Side-chain replacements in a minibinder against a fungal oxidoreductase

Target, an oxidoreductase from Sordariomycetes (possibly a single domain): MGAQSRKKTVLITGCSPGSIGEALVKEFLLHGDFAVFATSLPGEELPELEKLDVNCFQVDVTSTESVKTLKDHLAQHLGDDLDVLINCAGMNYVMPALDVDVDELKRIFDVNLFGVVRMTQAFSSSLINRKGVIVNVGSLAAYAPYVFGSSYNASKAALLAYGNTLRIELSPWR

Starting binder, 65 residues: MVIIEIDDDDDDNDPVINVLIDDDDDDDDDDDEKKKAIVKAIVQVTERALGGSSIKRLIIRVTSR

Predicted structure:
Amino acid sequence: MGAQSRKKTVLITGCSPGSIGEALVKEFLLHGDFAVFATSLPGEELPELEKLDVNCFQVDVTSTESVKTLKDHLAQHLGDDLDVLINCAGMNYVMPALDVDVDELKRIFDVNLFGVVRMTQAFSSSLINRKGVIVNVGSLAAYAPYVFGSSYNASKAALLAYGNTLRIELSPWR
Amino acid sequence: MVIIEIDDDDDDNDPVINVLIDDDDDDDDDDDEKKKAIVKAIVQVTERALGGSSIKRLIIRVTSR
């Protein structure tokens, strides 16, 4: 274990005002043992978190370049070390299964699954260096067939499958 | 009412926690209580996992009042 006075670092995606991600930031701060790095969409301000002196960044998880830029900005604060990644960014799409627009289906997967993959790949060396933890904020929709949720349910099932496989693959590096 | 279930694995120190939240959208009047329960549970399991506990899954269910 590192120095006991050092705070664990937590990077959280999807911290828009009113979101679960914003509430997570506040709860990690209240705990007191975490240095929190919050992200939101480009152009989205986080006034409540900025008043709390939280390190706020912007990232579009659907953009590999945006994720790379985030990694480079965070390196100035963290080097190549990260204790916790929380993948909380997500979107919904409500549409009867036979009416779904395949381009919207691609978009929800780009956020809910591929965005998690991009973030995980970008920060994997940092997390391995710290024997860190990845938290994937999914949904019971991975199992439960919420009506008009076929695209969302599918994306959350895919996230669960990805996360379960990743857990096994990362276990030797623990 | 929010029900929290923590699904532990053995002593493998699993590095990935899957959080499964119930997406019930008829609970507007207790959104703050649900949100508080969710985030407290996530912080708890994160701290336990950093301390070496094997936690693969956190399940958060919502029941009708």

The site combined target strands (V84, I86 and V133 to S139) with helices bearing I20 to H31 and L160 to S171. Binder residues 16 to 21 formed a strand that paired with the target backbone from I134 to L140. A binder helix, contacting through residues 35 to 50, lay against target I20 to F34, V84 and V133, while the loop preceding the strand approached target R167 and R174. All structures and binding outcomes here are computed predictions, not measurements.

Trial 1, D14S, was superior to the starting binder by the score. The loop aspartate had formed a salt bridge with target R167. Serine instead hydrogen-bonded to that residue's backbone, and its own backbone bonded to target R174. Binder D12 took over the salt bridge and also reached target S171, so the small polar side chain probably let the loop settle more closely. This became the best design so far and the basis for subsequent trials.

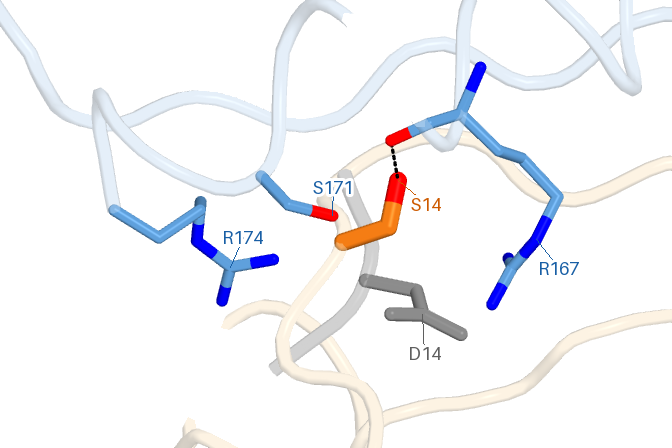
D14S beside target R167, S171 and R174, with the old side chain gray, the new one orange and target residues blue. In every panel, a dashed line is a polar contact in that particular model; a bond that most other predictions lack is treated as absent in the text.

Trial 2, E47I, left the score about level and was not kept. The helix glutamate had hydrogen-bonded to target H31 but sat near the like charge of target D33. Isoleucine exchanged both for nonpolar contact with target H31 and F34, apparently an even trade.

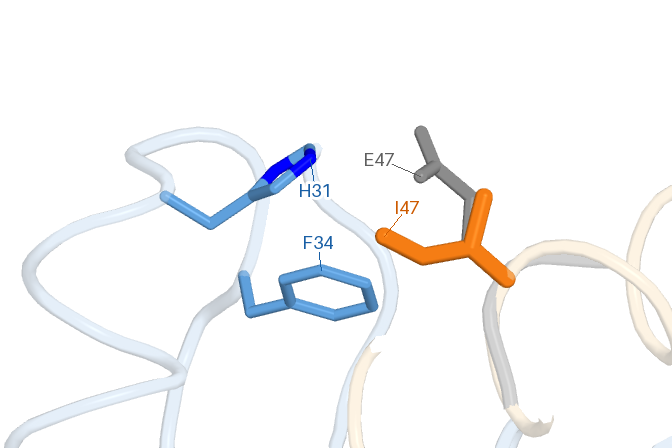
E47I with target H31 and F34.

In trial 3, I17P/L20R/D22N/V39E made binding far less likely, by the model. No reliable pose emerged, so explanations are tentative. Proline lacks the backbone NH used in strand pairing, where binder I17 had bonded to target I134 and N136. Arginine and glutamate also brought charges to largely nonpolar contacts.

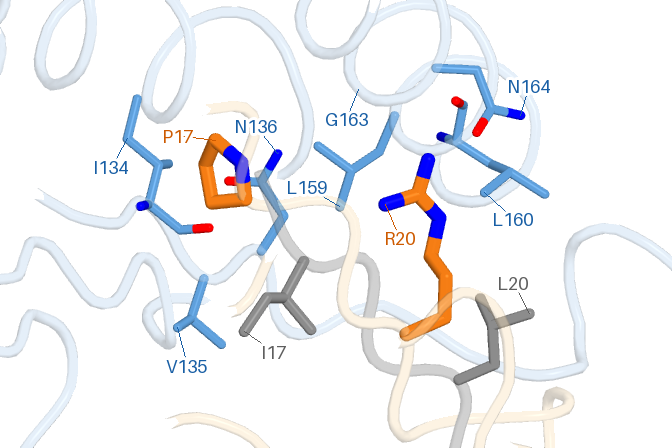
L20R and I17P laid onto the earlier pose, with target I134 to N136, L160 and N164.

Trial 4, L20F/I21D/T46L/L50F, was far inferior by the score, and the binder could not be placed with confidence. Larger side chains may have crowded the surfaces beneath binder L20, T46 and L50. Aspartate, which favors strands poorly, may also have disturbed pairing with target L140.

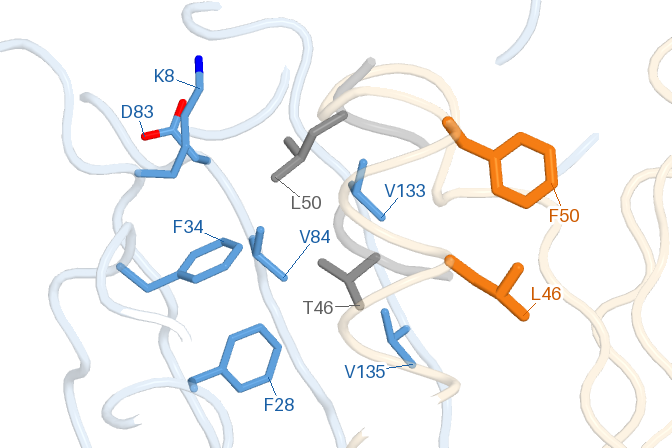
L50F and T46L laid onto the earlier pose, with target K8, F28, F34, V84 and V133.

With L50N alone, trial 5 was less likely to bind, by the model. Near the helix end, leucine had nestled among target K8, F34, V84 and V133. Asparagine hydrogen-bonded to target K8 and the D83 backbone but abandoned the three hydrophobic residues, and the binder loop lost bonds to target R167 and S171. Polar bonds seemed a poor substitute for covering this patch.

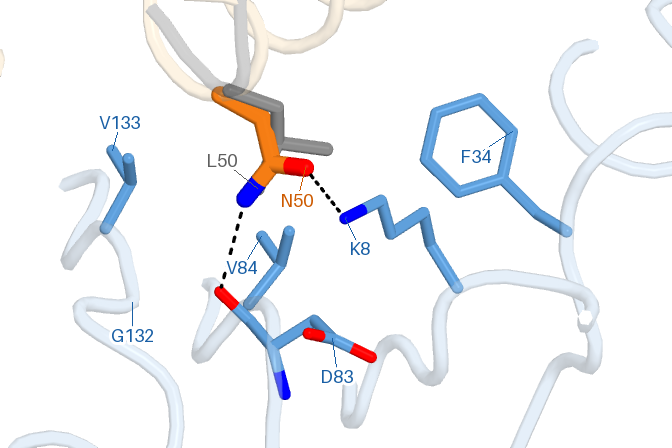
L50N with target K8, F34, D83, V84 and V133.

Trial 6 combined V16E/I17F/D23V/I38W and proved far inferior by the score. The pose shifted. Glutamate only grazed target I134 and L166, which valine had covered, and phenylalanine lost the backbone pairing of binder I17. Valine could not reproduce the hydrogen bonds from binder D23 to target S139 and Y152, while tryptophan lost touch with target I20. Any of these could have contributed.

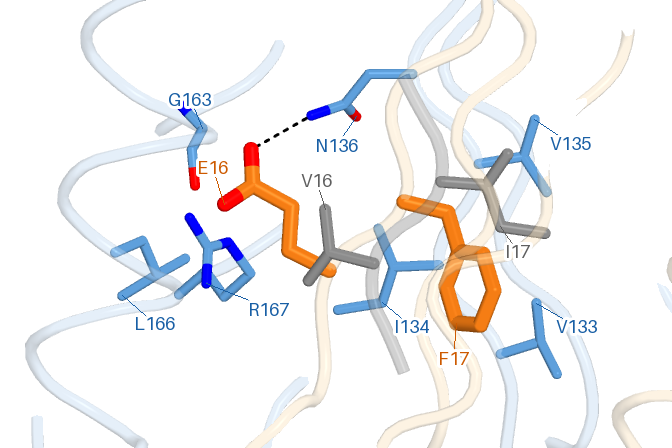
V16E and I17F with target V133 to N136, L166 and R167.

For trial 7, I4A/V39A/T46I/A49S, the modelled likelihood of binding was essentially unchanged, and the replacements were dropped. Isoleucine at 46 extended threonine's contact with target F28 and V84 to I86 and V135, whereas alanine at 39 no longer reached target E27. Serine at 49 preserved alanine's contacts, and position 4 lay outside the interface. Gains and losses may have cancelled.

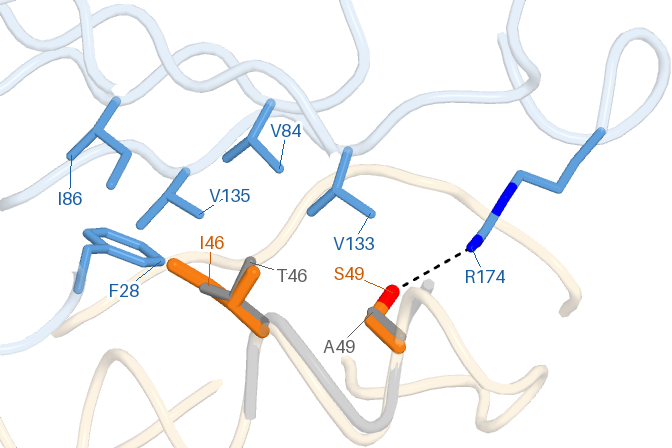
T46I and A49S with target F28, V84, I86, V133, V135 and R174.

Trial 8, K40R, made no appreciable difference to the score and was set aside. Arginine still rested against target E27 but lacked lysine's salt bridge, suggesting that this ion pair contributed little.

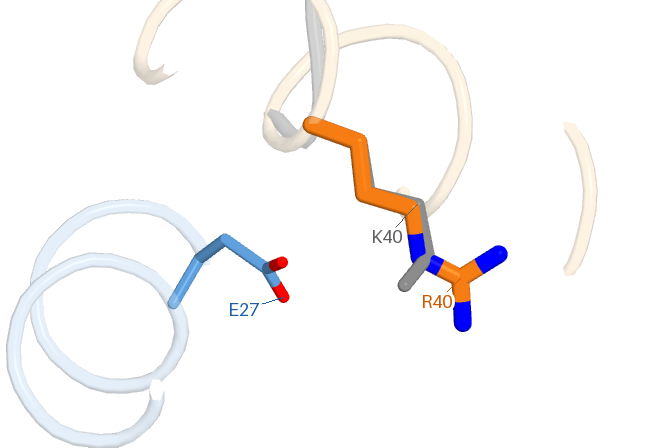
K40R with target E27.

The model rated trial 9, N18T/D23V/L50H/G52D, far less likely to bind. The shorter threonine lost the strand's hydrogen bond to target N164, and valine again forfeited the polar contacts of binder D23. Histidine bonded to target D83 but left F34 and V84, echoing L50N. Aspartate at 52 found no lasting partner.

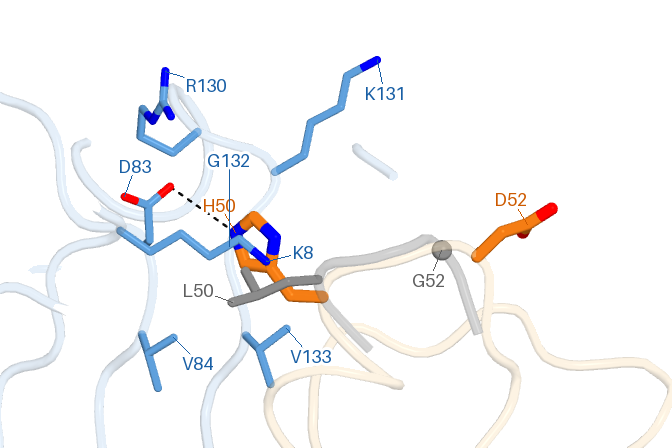
L50H and G52D with target K8, D83, V84 and V133.

Trial 10, P15N/D23K/L50D/K56S, was inferior by the score. Asparagine kept proline's backbone bond to target I134 but lost contact with target L170, and lysine at 23 only brushed the site. Aspartate at 50 paired with target K8, at the cost of leucine's hydrophobic contacts and of approaching acidic target D83. A new backbone bond from binder S56 to target R167 apparently did not compensate.

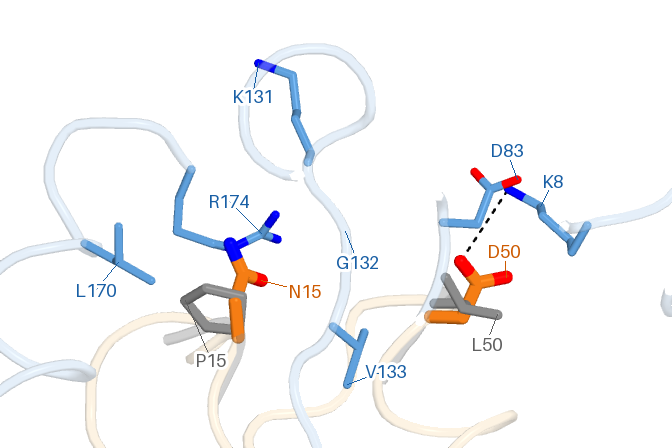
P15N and L50D with target K8, D83, V133, L170 and R174.

Binding became far less likely, by the model, with V16S/K40R/V43T/A49T in trial 11. No dependable complex was predicted. Since K40R alone had been neutral, suspicion fell on the others, particularly the hydroxyls introduced where binder V16 had met target I134 and L166, and binder V43 had met target F28.

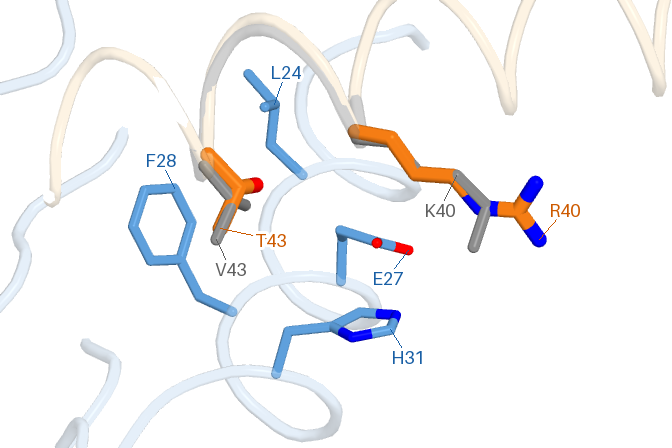
V43T and K40R laid onto the earlier pose, with target L24, E27, F28 and H31.

In trial 12, D9S/L20N/I38T/I42F was far inferior by the score. Asparagine hydrogen-bonded to target S139 and Y143 but gave up leucine's contacts with target L140 and L160. Threonine lost target I20, and the binder loop lost bonds to target R167 and R174. Phenylalanine at 42 reached beyond target L24 to F28, I86, V135 and V137, yet the additional contacts did not rescue the combination.

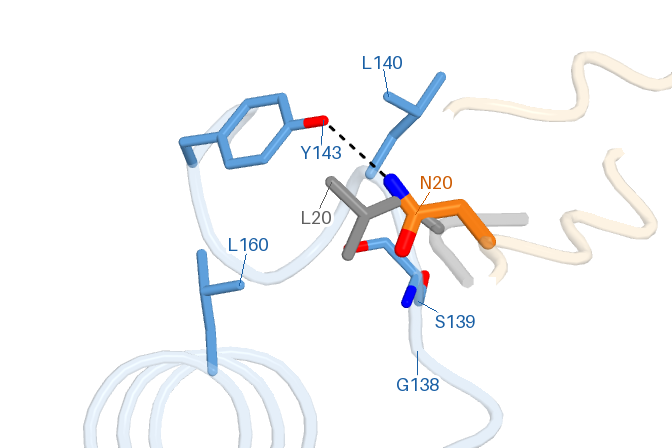
L20N with target G138, S139, L140, Y143 and L160.

Trial 13 introduced V19S/L20A/V39T/E47S, which was far less likely to bind, by the model. The binder adopted another pose, with neither position 19 nor 20 holding onto the target, although threonine at 39 retained valine's partners. Serine and alanine are smaller and less suited to strands than the residues they replaced, which plausibly loosened pairing with target N136 and G138.

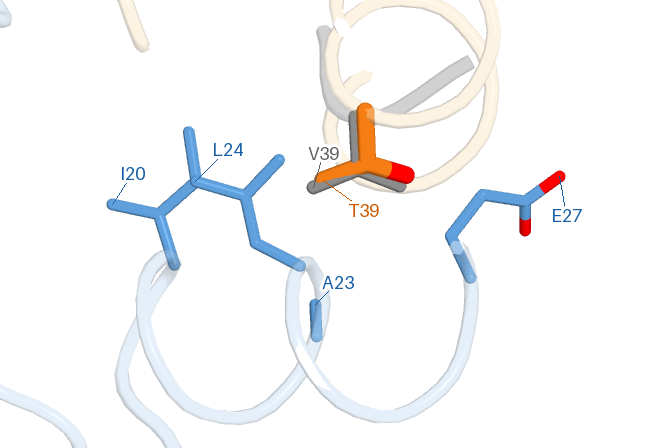
V39T with target I20, A23, L24 and E27.

By the score, S14N/T46I/E47I/A49S in trial 14 was inferior. Both isoleucines repeated their earlier nonpolar contacts. Asparagine at 14 bonded to target R167, but positions 14 and 49 both lost backbone bonds to target R174, and binder D12 lost its polar contacts. The other three replacements had appeared in neutral trials, making S14N the likeliest cause, though it was never tested alone.

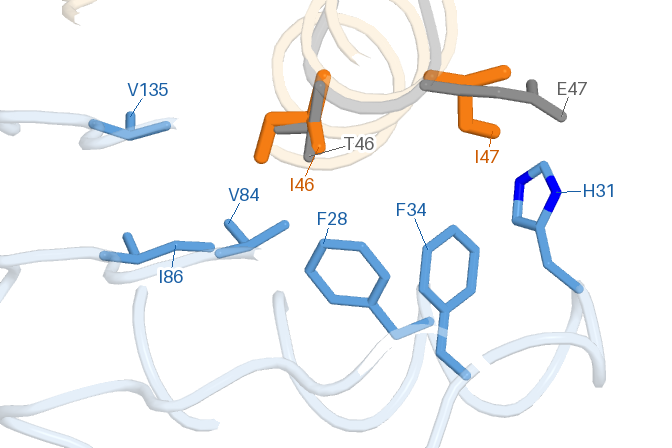
T46I and E47I with target F28, H31, F34, V84, I86 and V135.

Trial 15, L20Y/L50H/G52S/K56Y, came out far inferior by the score and gave no trustworthy pose. Both interface leucines had become more polar rings, which may have fitted poorly against target L140 and L160, and against target F34 and V84. The individual effects could not be separated.

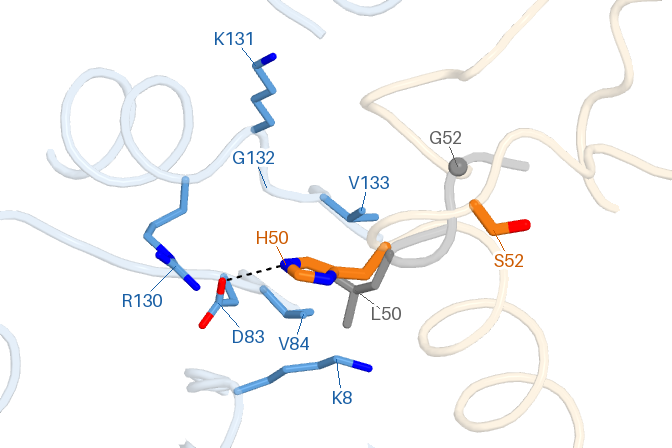
L50H and G52S laid onto the earlier pose, with target K8, D83, V84 and V133.

Trial 16, D12P/V39A/K40E/A49S, was about as likely to bind, by the model, as the best design so far, which was retained. Proline removed the bonds from binder D12 to target R167 and S171, although binder P15 now touched both. Glutamate at 40 faced the like charge of target E27. Neither original salt bridge therefore appeared essential.

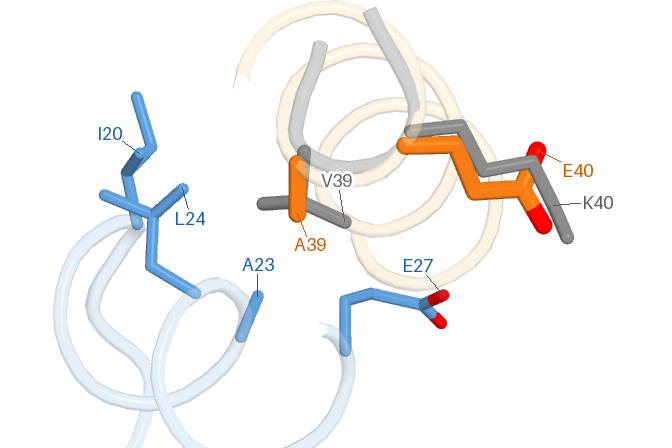
V39A and K40E with target I20, A23, L24 and E27.

Trial 17, D12Y/D24S/D32E/A49S, was superior by the score and became the best design so far. Tyrosine exchanged aspartate's polar bonds for contact with target I168 and S171. Positions 24 and 32 made no sustained target contact, and serine at 49 kept alanine's contacts with target V133 and R174. The ring's coverage of hydrophobic I168 was a plausible source of the gain, but no variant isolated it.

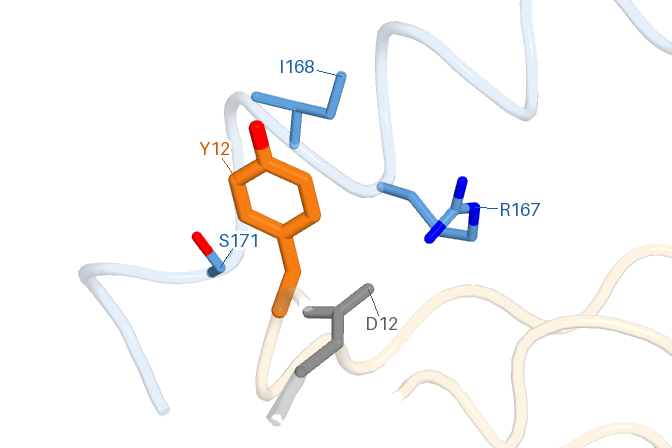
D12Y with target R167, I168 and S171.

The best design overall carried D12Y/S14/D24S/D32E/A49S, with S14 inherited from D14S, and was far more likely to bind than the starting binder, by the model. Its interface was confidently predicted, with binder D9 now supplying a salt bridge to target R167.

Final binder: MVIIEIDDDDDYNSPVINVLIDDSDDDDDDDEEKKKAIVKAIVQVTERSLGGSSIKRLIIRVTSR

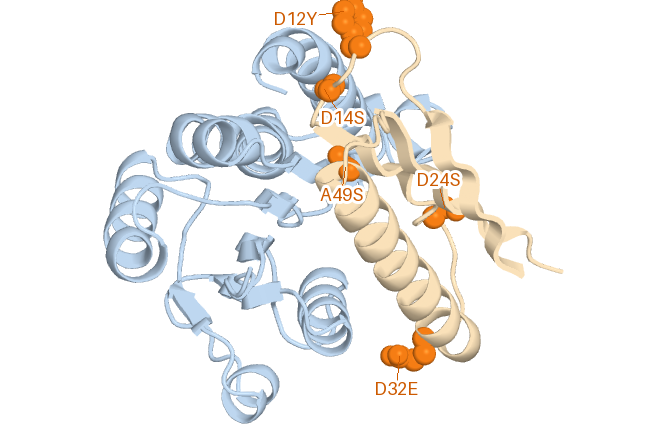
The final complex, with the target pale blue, the binder pale orange and side chains differing from the start as orange spheres.

For this target, the predictions favor a binder strand paired along target I134 to L140, with aliphatic side chains at binder positions 16, 17 and 19 to 21. Binder N18 and D23 supply hydrogen bonds to target N164, S139 and Y152. They also favor a hydrophobic helix face at 38, 42 and 43, ending in leucine at 50, and a loop with serine at 14 and possibly tyrosine at 12. Binder positions 39, 40, 46, 47 and 49 tolerated some variation. The predictions disfavor polar residues at 50 and, on evidence from combined replacements only, disturbing the strand, replacing L20 or removing D23.